# Mutations at the interface between an antibody Fv and a putative quinol monooxygenase

The binder covers a largely helical surface of a putative quinol monooxygenase from Cupriavidus, where small and hydrophobic side chains lie among charged and polar ones. Nothing here is measured in the laboratory: the structures and the effects of mutations are all computed.

Target sequence: MHAVVVTIEVLPEKRNAFRDAILTNAAQSLAIEPGCFTFDVLESPTEPAFLLYEIYRDAAAFKDHLAMRHFHDFDRATSAWLVSKKVAEYGRLESERLESKP

Starting Fv: VH: QVQLQQPGAELVKPGASVKLSCKASGYTFDDDFIHWVKQRPGHGLEWIGEIAPQADYTNYNEKIQKKATLTADKSSSTAFMQLSSLTSEDSAVYYCARQNIIALMFVWGAGTTVTVSS VL: DILLTQSPAILSVSPGERVSFSCRASQSIRKALHWYQQRTNGSPRLLIKYANQPASGIPSRFSGSGSGTDFTLSINSVESEDIANYYCQQSYKLLITFGSGTKLEIK

Modelled complex:
Amino acid sequence: MHAVVVTIEVLPEKRNAFRDAILTNAAQSLAIEPGCFTFDVLESPTEPAFLLYEIYRDAAAFKDHLAMRHFHDFDRATSAWLVSKKVAEYGRLESERLESKP
Amino acid sequence: QVQLQQPGAELVKPGASVKLSCKASGYTFDDDFIHWVKQRPGHGLEWIGEIAPQADYTNYNEKIQKKATLTADKSSSTAFMQLSSLTSEDSAVYYCARQNIIALMFVWGAGTTVTVSS
Amino acid sequence: DILLTQSPAILSVSPGERVSFSCRASQSIRKALHWYQQRTNGSPRLLIKYANQPASGIPSRFSGSGSGTDFTLSINSVESEDIANYYCQQSYKLLITFGSGTKLEIK
Repeated sequence: MHAVVVTIEVLPEKRNAFRDAILTNAAQSLAIEPGCFTFDVLESPTEPAFLLYEIYRDAAAFKDHLAMRHFHDFDRATSAWLVSKKVAEYGRLESERLESKP
Repeated sequence: QVQLQQPGAELVKPGASVKLSCKASGYTFDDDFIHWVKQRPGHGLEWIGEIAPQADYTNYNEKIQKKATLTADKSSSTAFMQLSSLTSEDSAVYYCARQNIIALMFVWGAGTTVTVSS
Repeated sequence: DILLTQSPAILSVSPGERVSFSCRASQSIRKALHWYQQRTNGSPRLLIKYANQPASGIPSRFSGSGSGTDFTLSINSVESEDIANYYCQQSYKLLITFGSGTKLEIK
């Protein structure tokens, strides 16, 4: 499986709006994309910062995600709110899991 | 409450240009997308393009002849569409519509009727 | 280019009847399909988003279903205020397209 880790810092005054926008985009990714298996949104307790943990079937499924209009809309609407954004891609190694997506 | 105000009608000569306005109220103008849609009499809806004012972003329908230029003025909360080189086929109702990506809502203006006649 | 085909062009039903509107996409658009109502001399009004999610304030008699290429809008019990044109619209790709519409008439 293909893992994507995104770390984002936003303008402090946009923290709540970004939280709502990214949760909407996460829900749409899981609902619309058969190749999106996980889209976890983590929020820092102290900074206006977020970590996204995304699992896709393969790198092609992640390319499909980037081509979707719901991602484009999210990306364009929030681009002026970003202080920083880093995207890292990984191959997920198989390990024992205690929890699975329903 | 969210509202988009458009002038009711515009009468123009063939070959001229017209600038249509869409004034937003009831929300922060620069947080969303404004779409423009054409409807000729007796026809369906045709997407012209979109503008996201805060991102300085425009996107146009590549499958139709480009006649539109989209702009916005954040200080007046107004989006604009300029139509150029008008012909009788440009006679239509032109709608603006607001897309809110957080609430997943669309709100439409009442439309401006453009009539191109000699 | 994603084409949306709506059929039939006109539906005529009696008040209280169930009616269904069809929209077919030329390729899979998953659930990225939306339904609009446009009454005579009115602007479009969003009814259903993402195939099956009612928009805010939409009467419960409206529902949507489908995924992939075949989509249906249903009115469980048609009322006289439902006389309108109904359009499907896709937002799968950046280029937004609309179907040609189906006119609902009440006998």

Binder residues are marked HC (heavy chain) or LC (light chain) and numbered sequentially along each chain; residues without a prefix belong to the target. Each mutant is compared with the working design, the best found up to that point.

## LC I96K

The predicted effect of LC I96K, in CDR-L3, is strongly unfavorable for binding. The isoleucine packs against R69, whereas the mutant cannot be placed reliably on the target. Repulsion between the lysine and the arginine is a plausible cause.

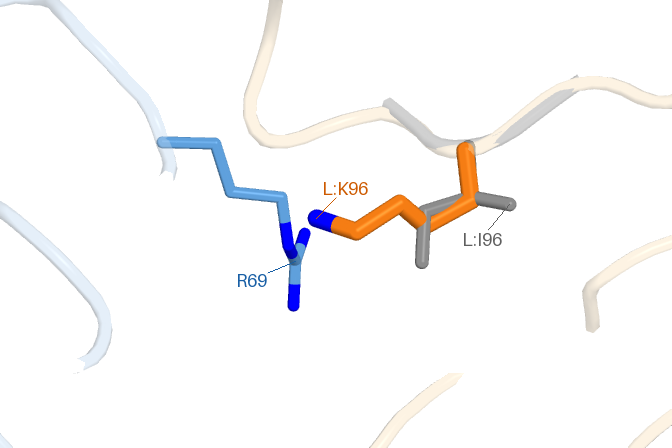
LC I96K overlaid on the earlier pose near R69, with the old side chain gray, the new one orange and target residues blue. The close-ups each come from a single predicted structure, whose polar contacts are dashed; some don't hold up in repeat predictions, and the text doesn't count them.

## HC H35I/L104M

The HC H35I/L104M mutant is predicted to bind less avidly than the working design. In CDR-H1, the histidine only grazes R69, and the isoleucine has no lasting target contact. Neither leucine nor methionine at HC 104, in CDR-H3, engages the target steadily. These contacts do not explain the loss or assign it to either mutation.

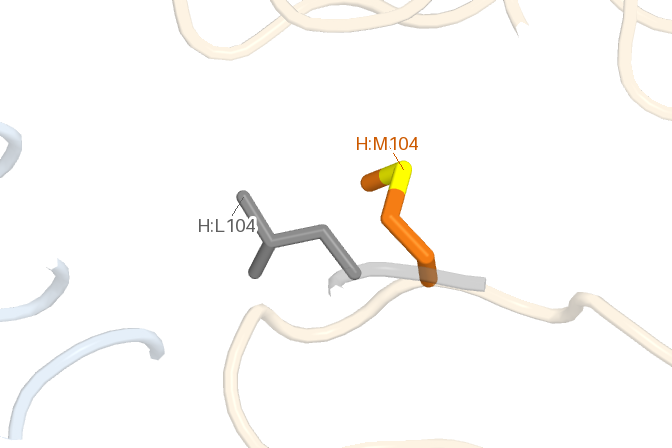
HC L104M, with the old binder overlaid on the new pose and no target residue near enough to draw.

## HC F33Y

When HC F33Y is introduced into CDR-H1, predicted binding weakens. Phenylalanine packs against D73, R76 and A77. Tyrosine keeps the first two and hydrogen bonds to H72 and D73, but loses A77. The new polar bonds may not repay the cost of stripping water from the hydroxyl.

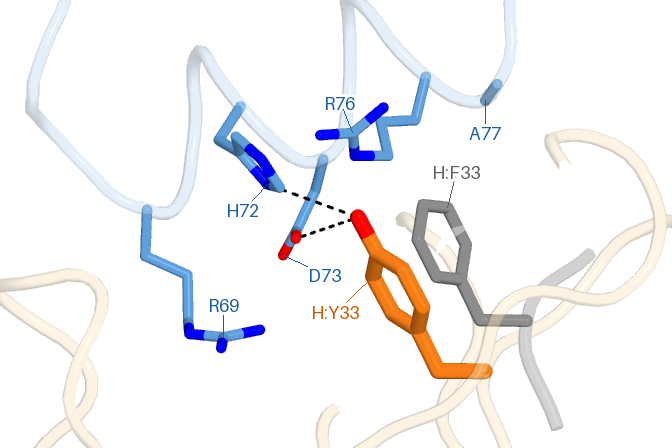
HC F33Y with R69, H72, D73, R76 and A77.

## HC I102P

HC I102P, in CDR-H3, is computed to be unfavorable for binding. Proline packs against T24, which isoleucine only brushes, but LC Y50 loses its packing on Q28. Proline's constrained backbone may reshape the loop and disturb the neighboring light chain.

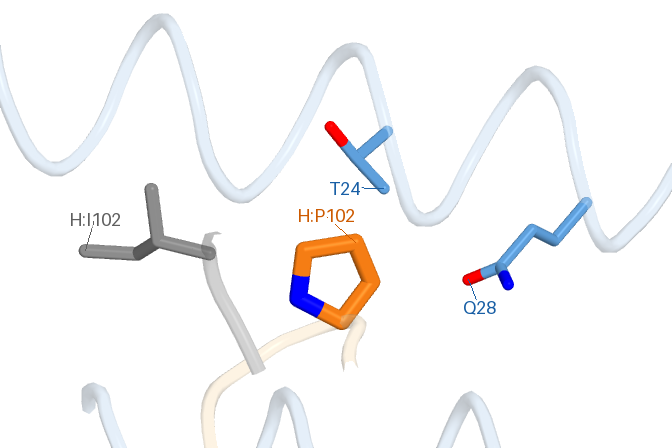
HC I102P with T24 and Q28, the old binder overlaid on the new pose.

## HC F33S

The HC F33S mutant is expected to bind less tightly than the working design. Serine exchanges the ring's packing on D73, R76 and A77 for a hydrogen bond to R76. HC A52 and HC A55 now pack against R76, but HC Y57 loses both its hydrogen bond and its packing with H72. The ring seems to provide a fit that this rearrangement cannot replace.

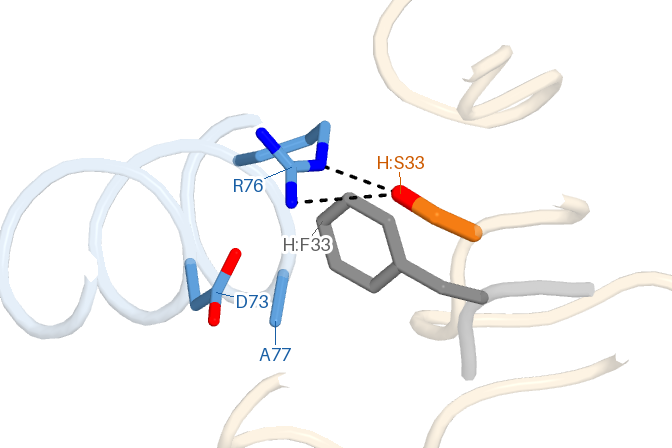
HC F33S with D73, R76 and A77.

## HC H35D

With HC H35D, modelled binding is greatly weakened. The histidine lies at the margin of R69, and the aspartate mutant has no dependable pose. Although an acid might seem suited to an arginine, it may be poorly tolerated so close to the antibody core.

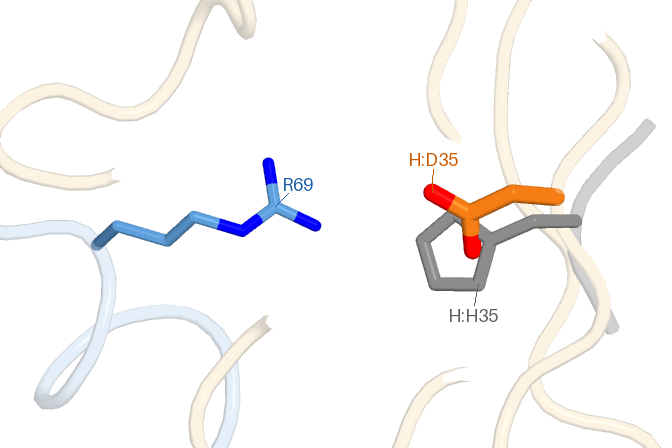
HC H35D with R69.

## LC R30S

The computed effect of LC R30S, in CDR-L1, is favorable. Arginine packs against I32 and P34. Serine gives up P34, keeps I32 and hydrogen bonds to its backbone. A short polar side chain apparently suits this accessible stretch of main chain, and the mutation enters the working design.

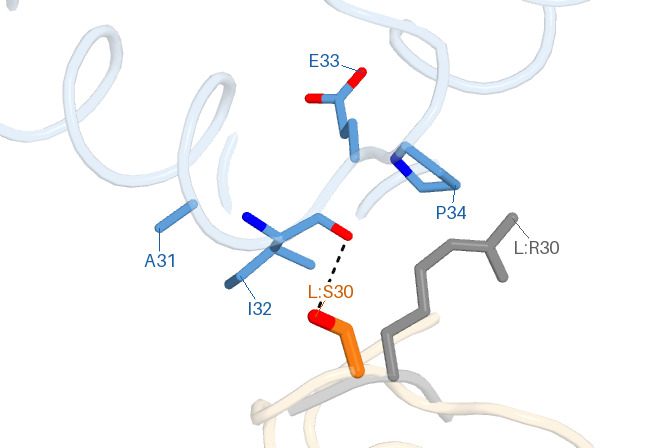
LC R30S with A31, I32, E33 and P34.

## HC A52I/LC Y92L

The HC A52I/LC Y92L mutant is predicted to bind more avidly than the working design. In CDR-H2, isoleucine reaches R76, which alanine does not steadily touch, while HC F33 loses its contact with that arginine. In CDR-L3, leucine retains the tyrosine's packing on M68 and its backbone hydrogen bond with R69, but drops a contact with I32. Both hydrophobic replacements are carried forward, although their contributions cannot be separated.

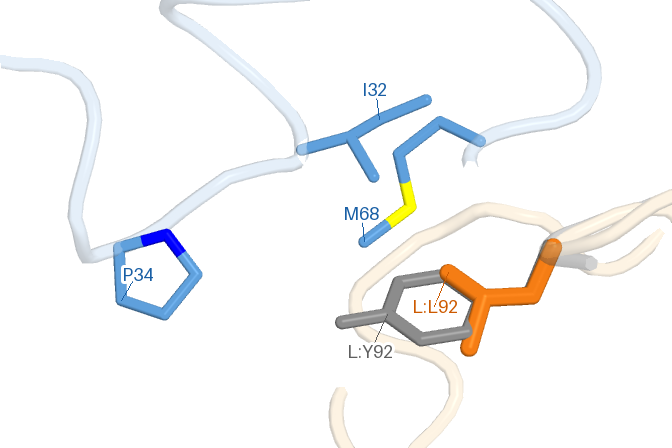
LC Y92L with I32, P34 and M68.

## HC D30A/Q99S

When HC D30A/Q99S is introduced, predicted binding falls sharply. HC D30, in CDR-H1, has no persistent target contact, whereas HC Q99, in CDR-H3, hydrogen bonds to D73. The mutant yields no reliable pose. Serine may be too short to fill the space beside D73, but this pair alone cannot establish the cause.

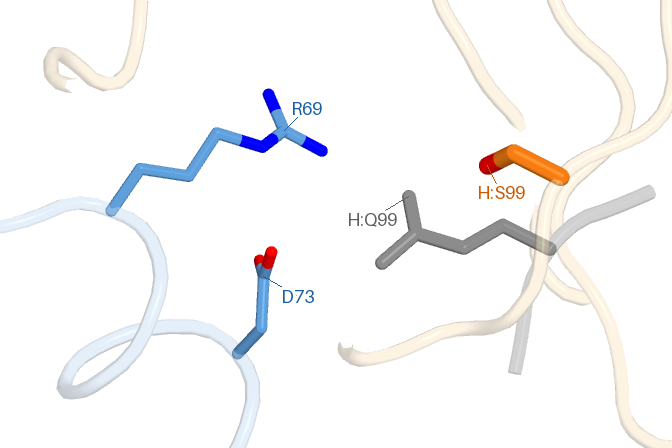
HC Q99S with R69 and D73.

## LC S30W

LC S30W is predicted to be unfavorable for binding. Tryptophan spreads over I32, E33, P34 and M68, and LC K93 gains packing on M68, but the serine's bond to the I32 backbone disappears. Together with the arginine result, this suggests that the hydrogen bond is worth more here than broad coverage.

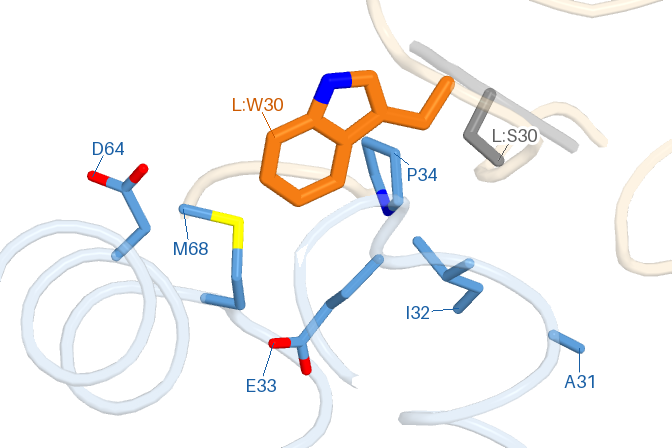
LC S30W with A31, I32, E33, P34, D64 and M68.

## LC A32K

The LC A32K mutant is expected to bind far less avidly than the working design. This CDR-L1 alanine just reaches the target's I32. Lysine packs against I32 and H70 and hydrogen bonds to Q28 and H70, while LC Y50 loses its hold on I32. Crowding and the burial of a charge probably outweigh the added bonds.

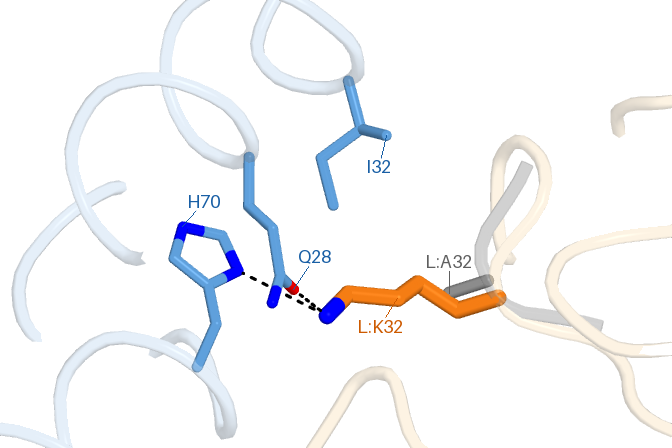
LC A32K with Q28, I32 and H70.

## LC I96K in the updated background

When LC I96K is introduced into the current working design, modelled binding weakens, though less severely than before. This time a pose is obtained. Lysine packs against R69 as isoleucine does, but brings a positive charge close to it, supporting the earlier inference of repulsion.

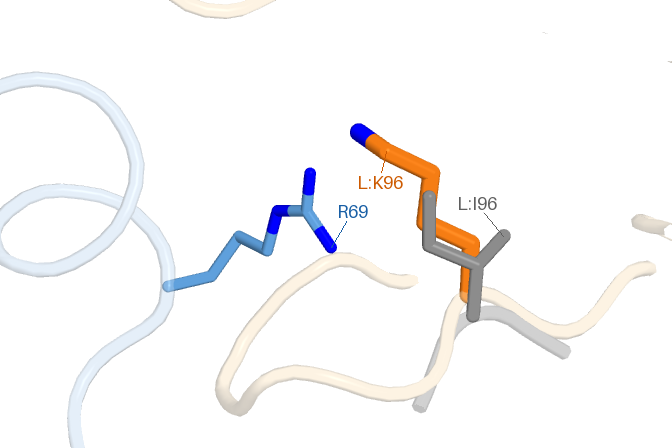
LC I96K with R69.

## HC I102Y

The predicted effect of HC I102Y is roughly neutral, and the mutation is not retained. Tyrosine turns a glancing contact with T24 into packing, the HC I101 backbone gains a hydrogen bond to Q28, and LC K93 reaches A67. However, HC Y57 stops packing on H72 and HC I101 on A77, so gains and losses may cancel.

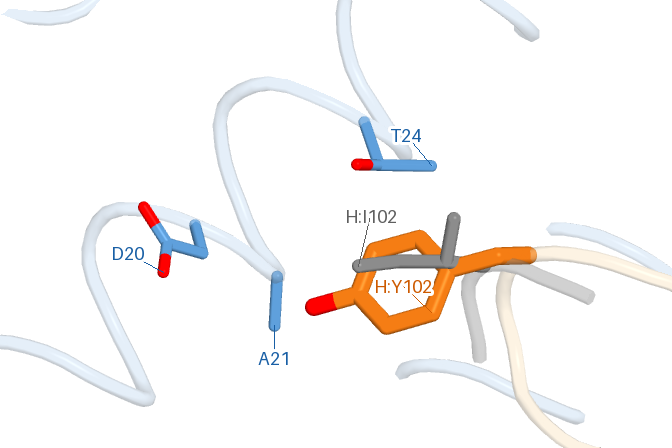
HC I102Y with D20, A21 and T24.

## HC F33L

The HC F33L mutant is predicted to bind much less avidly than the working design. In this background phenylalanine packs against D73 and A77, while leucine reaches only D73. Hydrophobicity alone thus seems insufficient. All three replacements at this position lose A77, pointing to the shape of the unsubstituted ring.

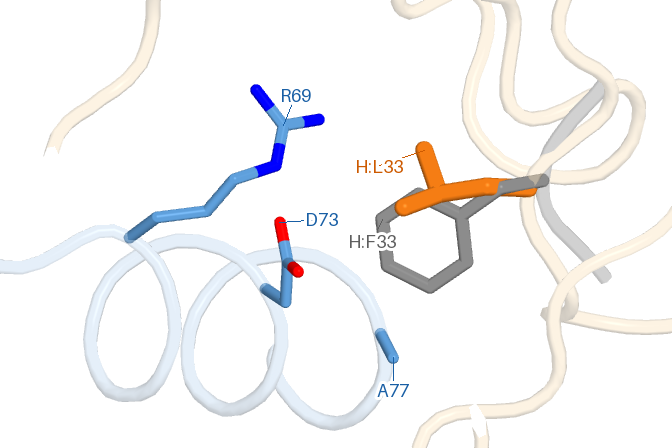
HC F33L with R69, D73 and A77.

## HC E50L

With HC E50L in CDR-H2, computed binding is severely weakened. The glutamate forms a salt bridge with R69 while lying near the like charge of D73. Leucine can make neither interaction, and no credible pose emerges. The salt bridge presumably matters more than any relief from repulsion.

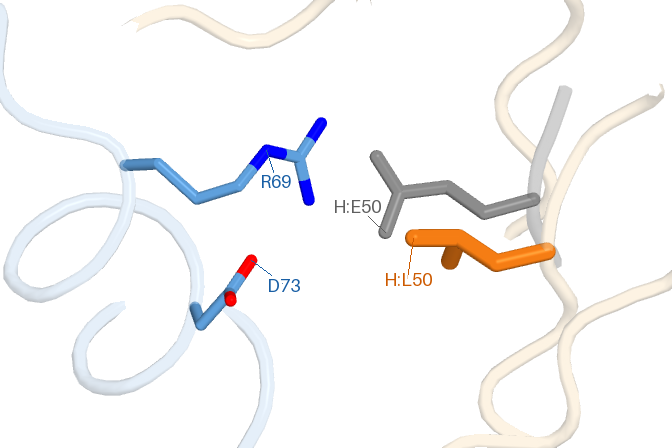
HC E50L with R69 and D73.

## HC D30A

HC D30A alone is predicted to be neutral for binding and is not kept. Neither aspartate nor alanine touches the target consistently. This points to HC Q99S as the main source of the loss in the earlier double mutant.

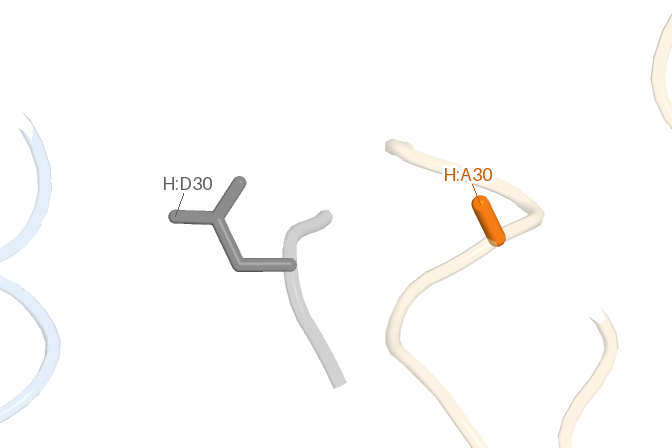
HC D30A, with the old binder overlaid on the new pose and no target residue within drawing range.

## HC Q99F

The HC Q99F mutant is expected to bind more avidly than the working design and is adopted. Phenylalanine packs against D73 in place of the glutamine's hydrogen bond. HC F33 regains R76, HC I102 packs on A21, and HC L104 on T24. Read alongside the serine result, this suggests that filling the space matters more than bonding to the aspartate.

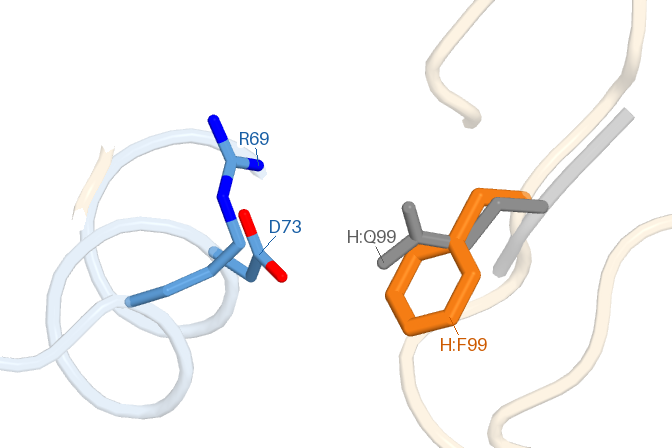
HC Q99F with R69 and D73.

## The resulting design

The best design carries HC A52I/Q99F and LC R30S/Y92L. Its interface is modelled with confidence, and its predicted binding is far better than that of the starting Fv.

Final Fv: VH: QVQLQQPGAELVKPGASVKLSCKASGYTFDDDFIHWVKQRPGHGLEWIGEIIPQADYTNYNEKIQKKATLTADKSSSTAFMQLSSLTSEDSAVYYCARFNIIALMFVWGAGTTVTVSS VL: DILLTQSPAILSVSPGERVSFSCRASQSISKALHWYQQRTNGSPRLLIKYANQPASGIPSRFSGSGSGTDFTLSINSVESEDIANYYCQQSLKLLITFGSGTKLEIK

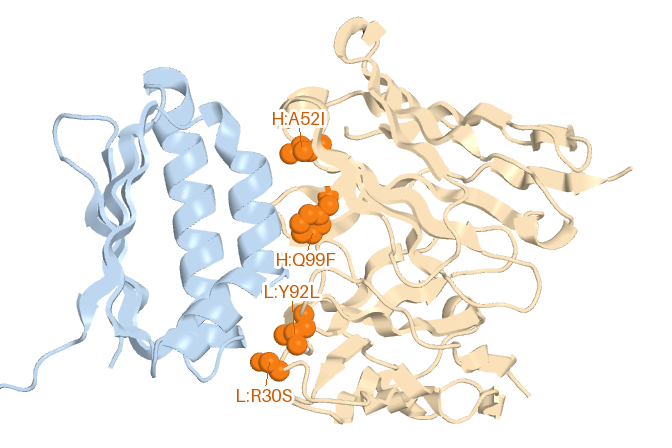
The final complex, with the target pale blue, the binder pale orange and side chains that differ from the start as orange spheres.

## What the target asks of a binder

Around R69, the predictions favor an acidic partner at HC 50 and an uncharged hydrophobic neighbor at LC 96, with the backbone of LC 92–94 supplying hydrogen bonds. Along D73, R76 and A77, they favor nonpolar packing, particularly phenylalanine at HC 33 and HC 99. Isoleucine at HC 52 is supported only jointly with leucine at LC 92, which covers M68. Beside I32, they favor a serine at LC 30 that bonds to the target backbone, and alanine over lysine at LC 32.

Other contacts in the final model are not tested individually. HC Y57 engages H72 and R76, LC Y50 engages Q28 and I32, HC I101 and HC L104 extend the packing to A21 and T24, and HC D31 forms a salt bridge with K14.

The predictions argue against a positive charge beside R69, removal of the HC 50 acid, aspartate at HC 35, proline at HC 102, a small residue at HC 99, and bulky side chains at LC 30 or LC 32. Extra hydrogen bonds or broader contact do not by themselves improve predicted binding, especially when existing interactions are lost in exchange.